# Shaping a nanobody against a Gp49-like protein

The binder covered a surface of strands, flanked by helices and loops, on a Gp49-like PF05973 family protein from Eubacteriales. This surface offered exposed backbone for hydrogen bonding, aromatic side chains for packing and a scattering of charges.

Target sequence: MYNIYFYKDKDGKEPVAEYIIGLSDKKDKDSRIKLNKIRDYIKVLSEYGTKAGEPYLKHLDGDIWELRPLRDRILFVGWKNGSFVLLHQFMKKTQKTPKREIEKAKRELSDLIERGMNYE

Starting nanobody sequence: QVQLVESGGGLVQPGGRLRLSCAASGFTDDISGMQWYRQSPGTERELVAAIFHLSGYTDYGDSVKGRFTISRDNAKTTVYLEMNSLKPEDTATYYCSAGYEGTEYWGRGTQVTVSS

Predicted starting complex, target first:
């Protein structure tokens, strides 16, 4: 079992957690379906880690992976002590993950490393 | 041109050891994350080990945990799989893999055969 954490930036914002909260505050069917799928995929990551493989997740570049619930993409990294940190979410419009999203995730990882974030 | 090349496979007896290498080229000289997979005929590829240098993440398949060790060299161009206490069940083609700019790259594989 792997621990799952949400990235918190230097301003205290948690992009993935805030997205999930936003979905849970809506009452429409599409938001409920997205939320359920995101929760299912996070549970898969927690149970299997990156061993889950396709269709759940994919290695993108360096330390950056993506979780693939429906059209939502959640970029994440493996972290020490058997954990993962969910960095940010975007909606996929093309088959290939945009370079700007990978670069953003690399900046988020650099922020984690620089601030010495400890999720233990 | 991105390229991953495995080497170090061979034929060993049960209980033996091997060290596989994966040499990377065509990356921007920073292979911070890489994985080893294996596949036997008629089966799906399965994760053997993963190493992600910047985050400090490593992981192993359940059947190899405690026997195999993934590592990388100081030059960041080669990743190793140290295989100890080898069993006939470890017989497979071993592949290294890495994502780069959103694309998955795979080596051609190196054969490991464990038999008496």
């Amino acid at each position: 079992m792997y621990n799952i954490y949400f990235y918190k930036d230097k301003d205290g914002k948690e992009p993935v957690a805030e997205y999930i909260i936003g979905l849970s505050d809506k009452k429409d069917k599409d938001s409920r379906i997205k939320l359920n799928k995101i929760r299912d995929y996070i549970k898969v990551l927690s149970e299997y880690g990156t061993k889950a493989g396709e269709p759940y997740l994919k290695h993108l570049d360096g330390d950056i992976w993506e979780l693939r619930p429906l059209r939502d993409r959640i970029l994440f990294v493996g972290w020490k002590n058997g954990s993962f940190v969910l960095l940010h979410q975007f909606m996929k419009k093309t088959q290939k993950t945009p370079k700007r999203e990978i670069e953003k995730a690399k900046r988020e990882l650099s922020d984690l490393i620089e601030r010495g974030m400890n999720y233990e | 041109q991105v390229q991953l090349v495995e080497s170090g496979g061979g034929l060993v007896q049960p209980g033996g050891r091997l060290r596989l290498s994966c040499a990377a080229s065509g990356f921007t000289d920073d292979i911070s994350g890489m994985q080893w997979y294996r596949q036997s005929p008629g089966t799906e590829r399965e994760l053997v080990a993963a190493i992600f240098h910047l985050s400090g993440y490593t992981d192993y398949g359940d059947s190899v945990k405690g026997r195999f060790t993934i590592s990388r060299d100081n030059a960041k161009t080669t990743v190793y799989l140290e295989m100890n206490s080898l069993k006939p069940e470890d017989t497979a083609t071993y592949y290294c893999s890495a994502g780069y700019e959103g694309t998955e790259y795979w080596g051609r594989g190196t054969q490991v055969t464990v038999s008496s």

All structures were predicted, and every binding outcome was computed from them rather than measured. Residues are numbered sequentially along each chain, without an antibody numbering scheme.

At the start, the binder's CDR2 lay against target D63, W65, W79 and F84, while CDR3 ran along target K58 to D61. Each trial changed the baseline, meaning the best design so far.

## 1. Positions 52 and 100

In the prediction, F52->L with Y100->D appeared to compromise binding severely. Binder F52, in CDR2, had rested against target D63 and W65, while Y100, in CDR3, had made a backbone hydrogen bond with target L60. The variant could not be placed reliably, and neither change could be blamed separately. Both were dropped.

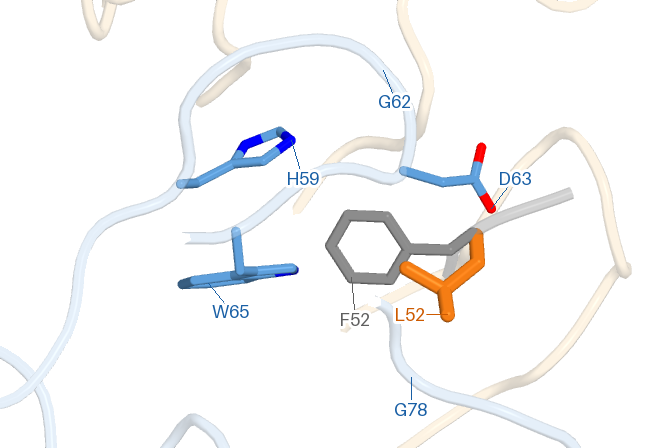
F52->L, with the variant overlaid on the earlier pose, showing the old side chain in gray, the new in orange and target residues including D63 and W65 in blue. Only one of the repeated predictions is pictured each time, with dashes for its possible hydrogen bonds; some don't hold up in repeat predictions, and the text doesn't count them.

## 2. Position 102

Versus the baseline, G102->M was predicted to bind far worse and was discarded. This CDR3 glycine had hydrogen-bonded through its backbone to target K58 and L60. Methionine may have been too bulky for that close approach, although no dependable pose emerged to show it.

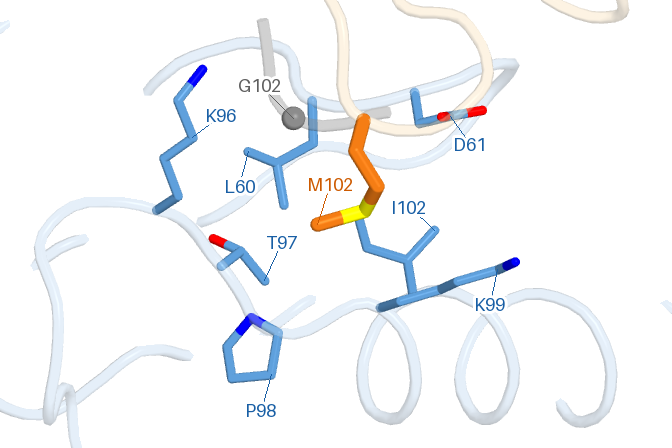
G102->M near target L60, D61, K96 and I102.

## 3. Position 100

Predicted binding after Y100->V remained comparable, so the baseline stood. Valine preserved the backbone hydrogen bond with target L60, although binder E101 lost its bond to target K96. The position seemed to work through its main chain, with little need for an aromatic ring.

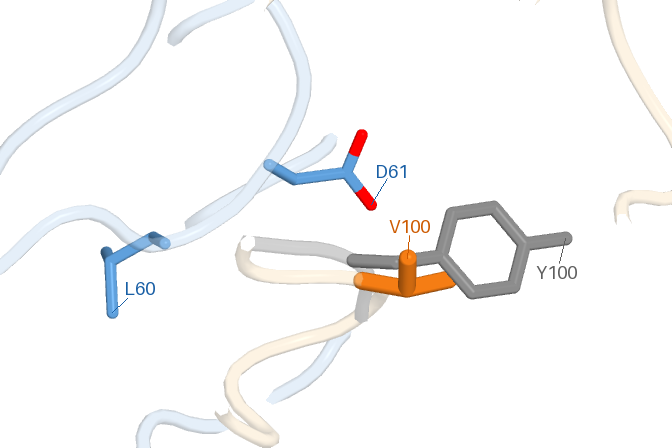
Y100->V beside target L60 and D61.

## 4. Position 55

S55->N was expected to weaken binding and was not kept. In CDR2, serine had hydrogen-bonded to the backbone of target G78, bonded through its own backbone to target D63 and leaned on target W79. Asparagine only grazed target W79 and K80, suggesting that the longer polar group could not reproduce serine's fit.

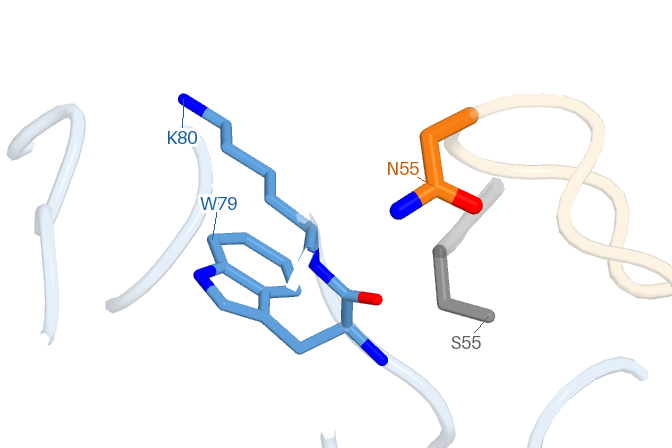
S55->N near target W79 and K80, with the old binder overlaid on the new pose.

## 5. Positions 52 and 99

With F52->H and G99->V, predicted affinity probably sank far below the baseline. A more polar ring replaced the phenylalanine against target D63 and W65, and a branched residue replaced the CDR3 glycine whose backbone bonded to target H59. Either could have disturbed the fit, but the pose was too uncertain to tell. Neither was retained.

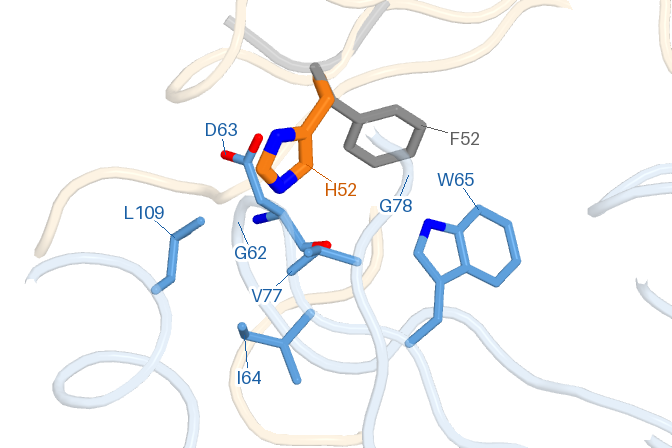
F52->H near target D63, W65 and V77, with the variant overlaid on the earlier pose.

## 6. Position 102

According to the prediction, the G102->Q variant bound far worse than the baseline. Glutamine kept the backbone bond with target L60 and reached target K96, T97 and I102, but lost the bond to target K58. Despite new hydrogen bonds elsewhere, the salt bridges from binder D59 to target K51 and binder E101 to target K99 disappeared. Accommodating a long side chain may have shifted the binder, and glycine stayed.

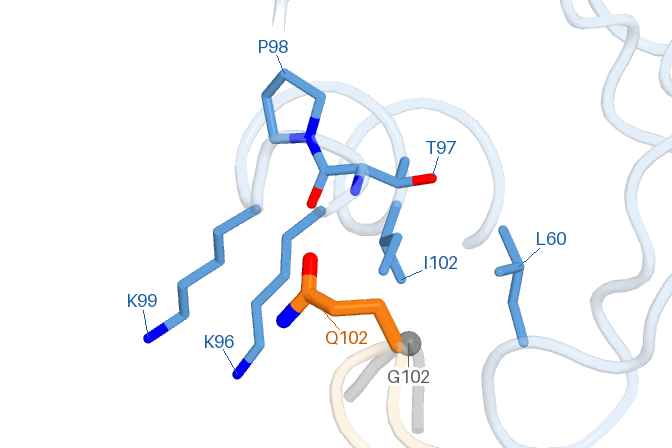
G102->Q among target L60, K96, T97 and I102.

## 7. Positions 54 and 55

As modelled, L54->F with S55->N appeared to compromise binding greatly. In CDR2, phenylalanine kept leucine's contacts with target D63 and L109 and added target G78, W79 and I113. Asparagine again gave up serine's hydrogen bonds. The extra packing did not rescue a change already unfavorable alone, and the pair was dropped.

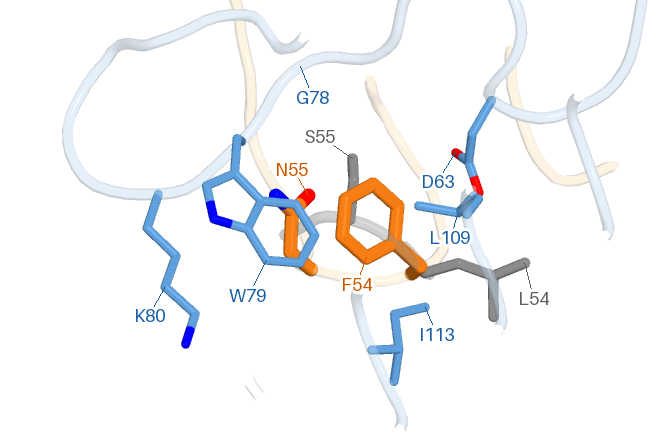
L54->F and S55->N near target D63, W79, L109 and I113.

## 8. Position 52

Compared with the baseline, F52->L alone was predicted to bind far worse and was rejected. Leucine still touched target W65 but no longer target D63, and binder S55 lost its packing against target W79. Support for CDR2 around target D63 may therefore have mattered. This change was enough for a large setback without its partner from trial 1.

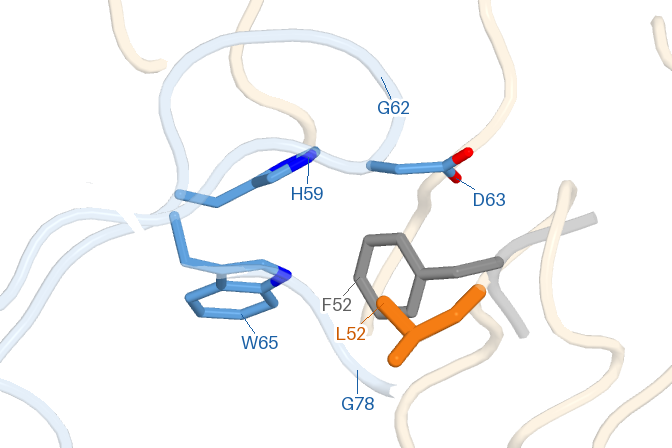
F52->L beside target D63, W65 and G78.

## 9. Positions 52 and 53

Computed binding after F52->T and H53->N remained comparable, leaving the baseline in place. Threonine lost the contact with target W65, but both touched and hydrogen-bonded to target D63. Binder position 53 only brushed that aspartate before and after, while binder Y57 gained a hydrogen bond and packing with target T50. These contacts may have compensated for the missing ring.

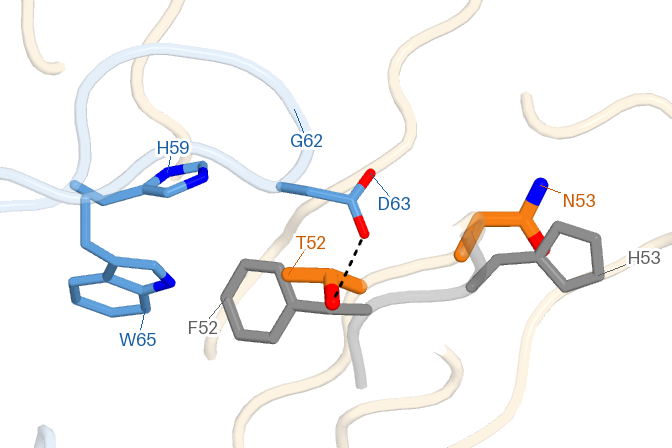
F52->T and H53->N near target G62, D63 and W65.

## 10. Positions 32 and 59

S32->H with D59->Y was expected to weaken binding sharply, and both were discarded. Binder S32, in CDR1, had scarcely reached target G62 and D63. Binder D59, in CDR2, had hydrogen-bonded to target Y2 and formed a salt bridge with target K51. Lost charge or added bulk could have been responsible, but no reliable pose was available to distinguish them.

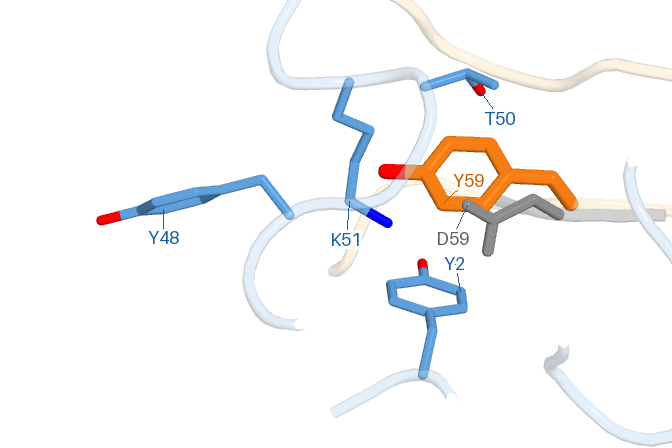
D59->Y near target Y2, T50 and K51, with the variant overlaid on the earlier pose.

## 11. Position 57

The Y57->F variant's predicted affinity probably rose above the baseline. Without its hydroxyl, this CDR2 ring stayed against target G78 and F84, left target W79 and reached target Y2 and G82. Binder F52 also met target F84, and CDR1 gained hydrogen bonds to the backbone of target G62 and D63, although binder G102 lost its bond to target K58. The less polar ring seemed to settle better into this aromatic patch. This variant became the baseline.

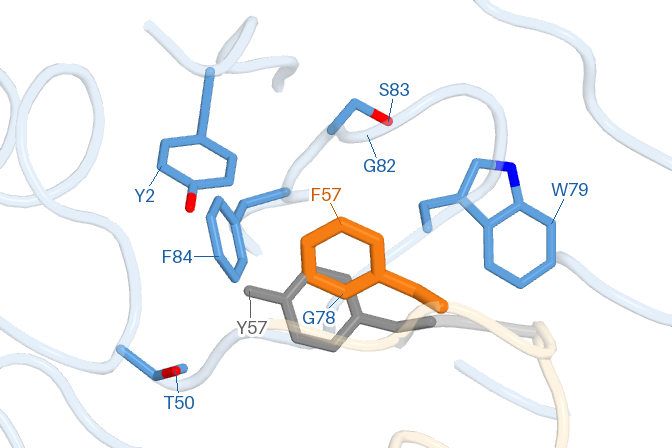
Y57->F among target Y2, G78, G82 and F84.

## 12. Positions 57 and 98

The prediction had the variant with F57->L and A98->N binding worse than the new baseline, which was retained. Leucine contacted target G78 and F84 but missed target Y2 and G82. In CDR3, position 98 stayed at the fringe of target H59. Reduced packing at position 57 was a plausible cause, though the trial did not isolate it.

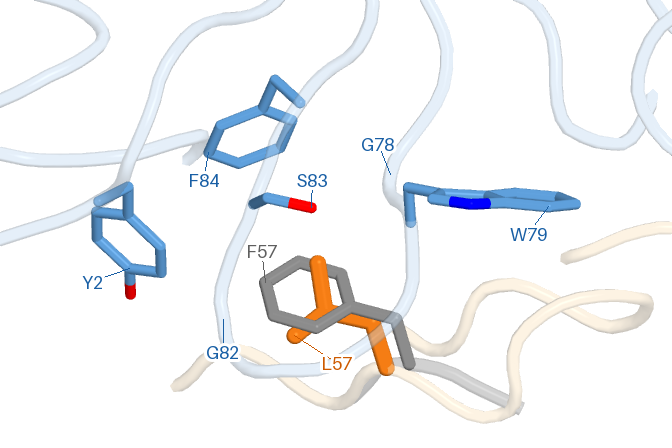
F57->L near target Y2, G78, G82 and F84.

## 13. Positions 35 and 57

In the model, Q35->N with F57->L appeared to compromise binding. The shorter CDR1 amide still touched target W65 but lost its hydrogen bond and packing with target H59. Leucine again fell short of target Y2 and G82. Either loss of reach could have contributed, and neither change was kept.

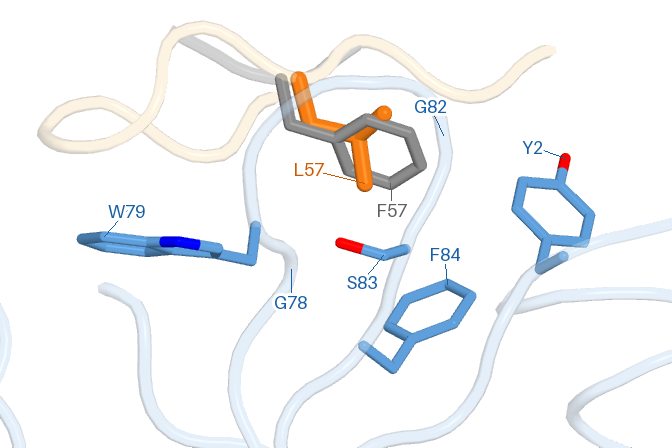
F57->L beside target Y2, W79, G82 and F84.

## 14. Position 99

Versus the baseline, G99->A was predicted to bind about equally well and was not adopted. Alanine kept the backbone bond to target H59, nestled against target H59 and L60, and added a backbone bond with target G62. However, binder Y100 lost its bond with target L60, and binder L54 its packing against target D63. Gains and losses apparently balanced.

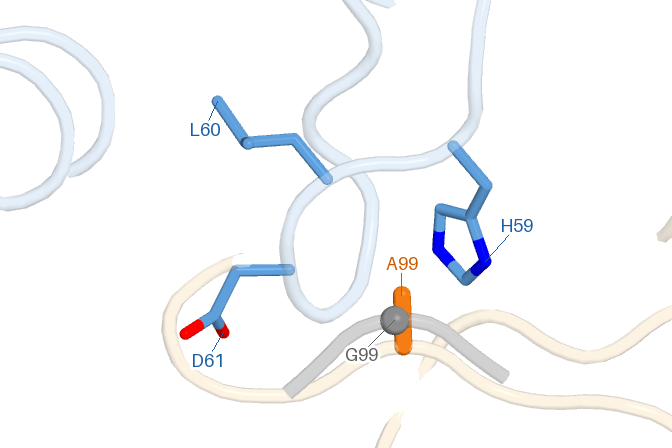
G99->A beside target H59, L60 and D61.

## 15. Position 101

Modelled binding after E101->G remained comparable, and the baseline kept its glutamate. Glycine preserved this CDR3 residue's backbone hydrogen bond to target D61 but gave up the salt bridge with target K99. That charge pair seemed to bring little net benefit, as is common when water competes for charged groups.

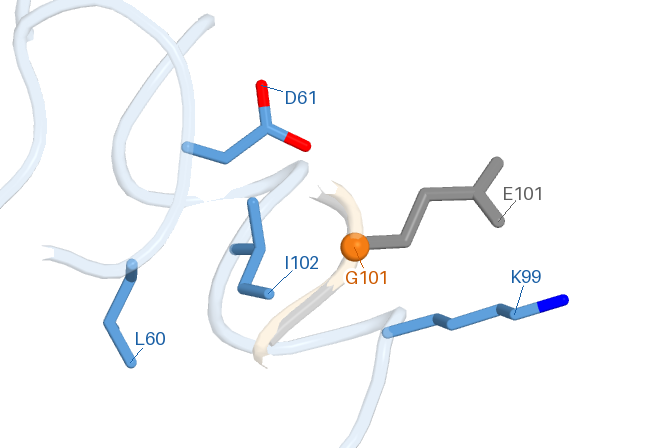
E101->G near target D61 and K99.

## 16. Positions 52 and 57

F52->S with F57->L was expected to weaken binding greatly and was rejected. In the baseline, binder F52 lay against target T50, D63, W65, V77, G78 and F84, sharing the last two with binder F57. Removing both rings probably stripped away much of the CDR2 packing, although the variant had no trustworthy pose to confirm this.

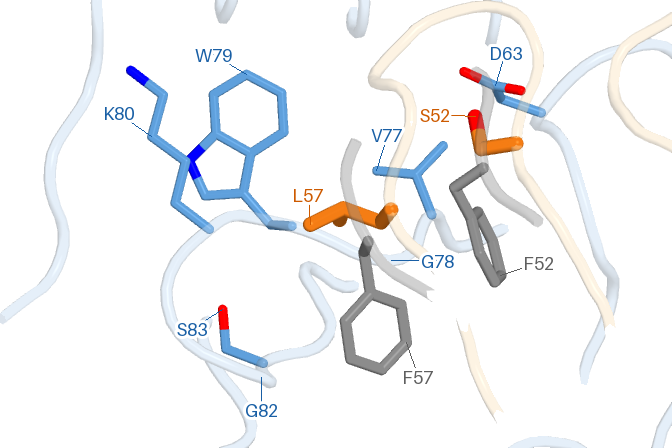
F52->S and F57->L near target D63, V77 and G78, with the variant overlaid on the earlier pose.

## 17. Positions 100 and 104

With Y100->V and E104->Q, predicted affinity probably climbed above the baseline, and both changes were carried forward. Binder E104, in CDR3, had touched target K58 but sat near the like charge of target E54. Neutral glutamine merely brushed target H59. Valine kept the backbone bond with target L60, while binder E101 and G102 gained backbone bonds to target L60 and K58, respectively.

Relief of repulsion may have let the loop lie better along the strand. The neutral result for Y100->V on the earlier baseline supported that reading, but E104->Q was never tested alone.

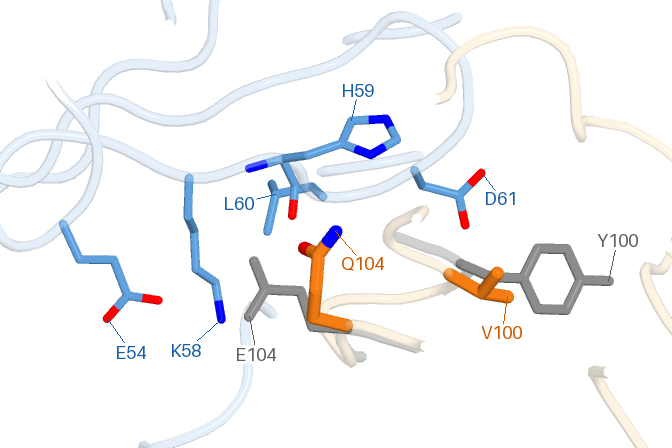
Y100->V and E104->Q near target E54, K58, H59 and L60.

## 18. Positions 59 and 100

According to the prediction, the variant with D59->G and V100->F bound far worse than the baseline and was dropped. Aspartate had hydrogen-bonded to target Y2 and T50, whereas glycine made no lasting contact. Phenylalanine kept the backbone bond with target L60, although binder E101 lost its own. Since position 100 had accepted both tyrosine and valine, D59->G was the likelier cause, though unproven.

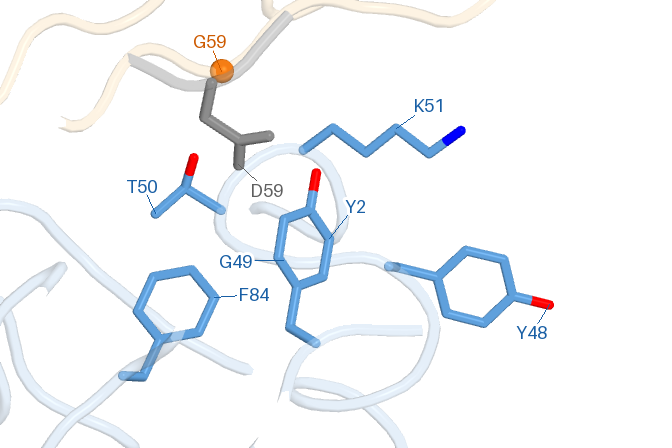
D59->G near target Y2, T50 and K51.

## The resulting design and the target's preferences

The best design carried Y57->F, Y100->V and E104->Q. It had a confidently modelled interface and was predicted to bind far better than the starting nanobody.

Final sequence: QVQLVESGGGLVQPGGRLRLSCAASGFTDDISGMQWYRQSPGTERELVAAIFHLSGFTDYGDSVKGRFTISRDNAKTTVYLEMNSLKPEDTATYYCSAGVEGTQYWGRGTQVTVSS

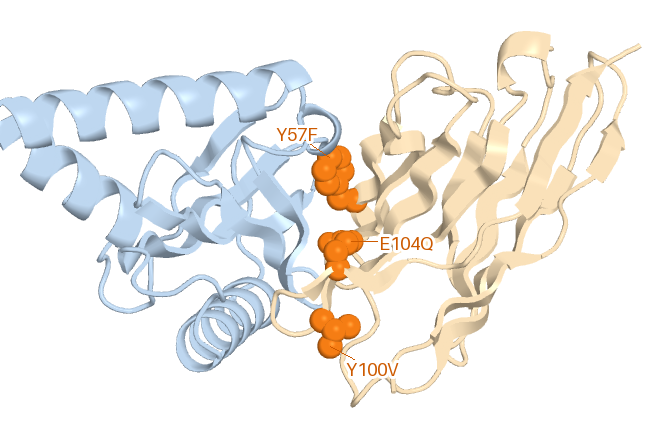
The whole final complex, with the target pale blue, the binder pale orange and the side chains changed from the start as orange spheres.

In the binder's CDR2, the predictions favored phenylalanines at 52 and 57, covering the target surface around W65, G78 and F84. Threonine at 52, bonded to target D63, was tolerated alongside H53->N. The favored design also kept leucine at 54, a small hydroxyl side chain at 55, aspartate at 59 facing target Y2 and T50, and a glutamine at 35 long enough to reach target H59.

In CDR3, the predictions favored backbone hydrogen bonding along target K58 to D61. That went with glycine at binder position 102, glycine or alanine at 99 and probably an uncharged residue at 104, while 100 and 101 allowed more freedom. They argued against long side chains at 102, leucine at 52 and asparagine at 55 and, on the weaker evidence of paired changes, against shrinking 57 or replacing the aspartate at 59.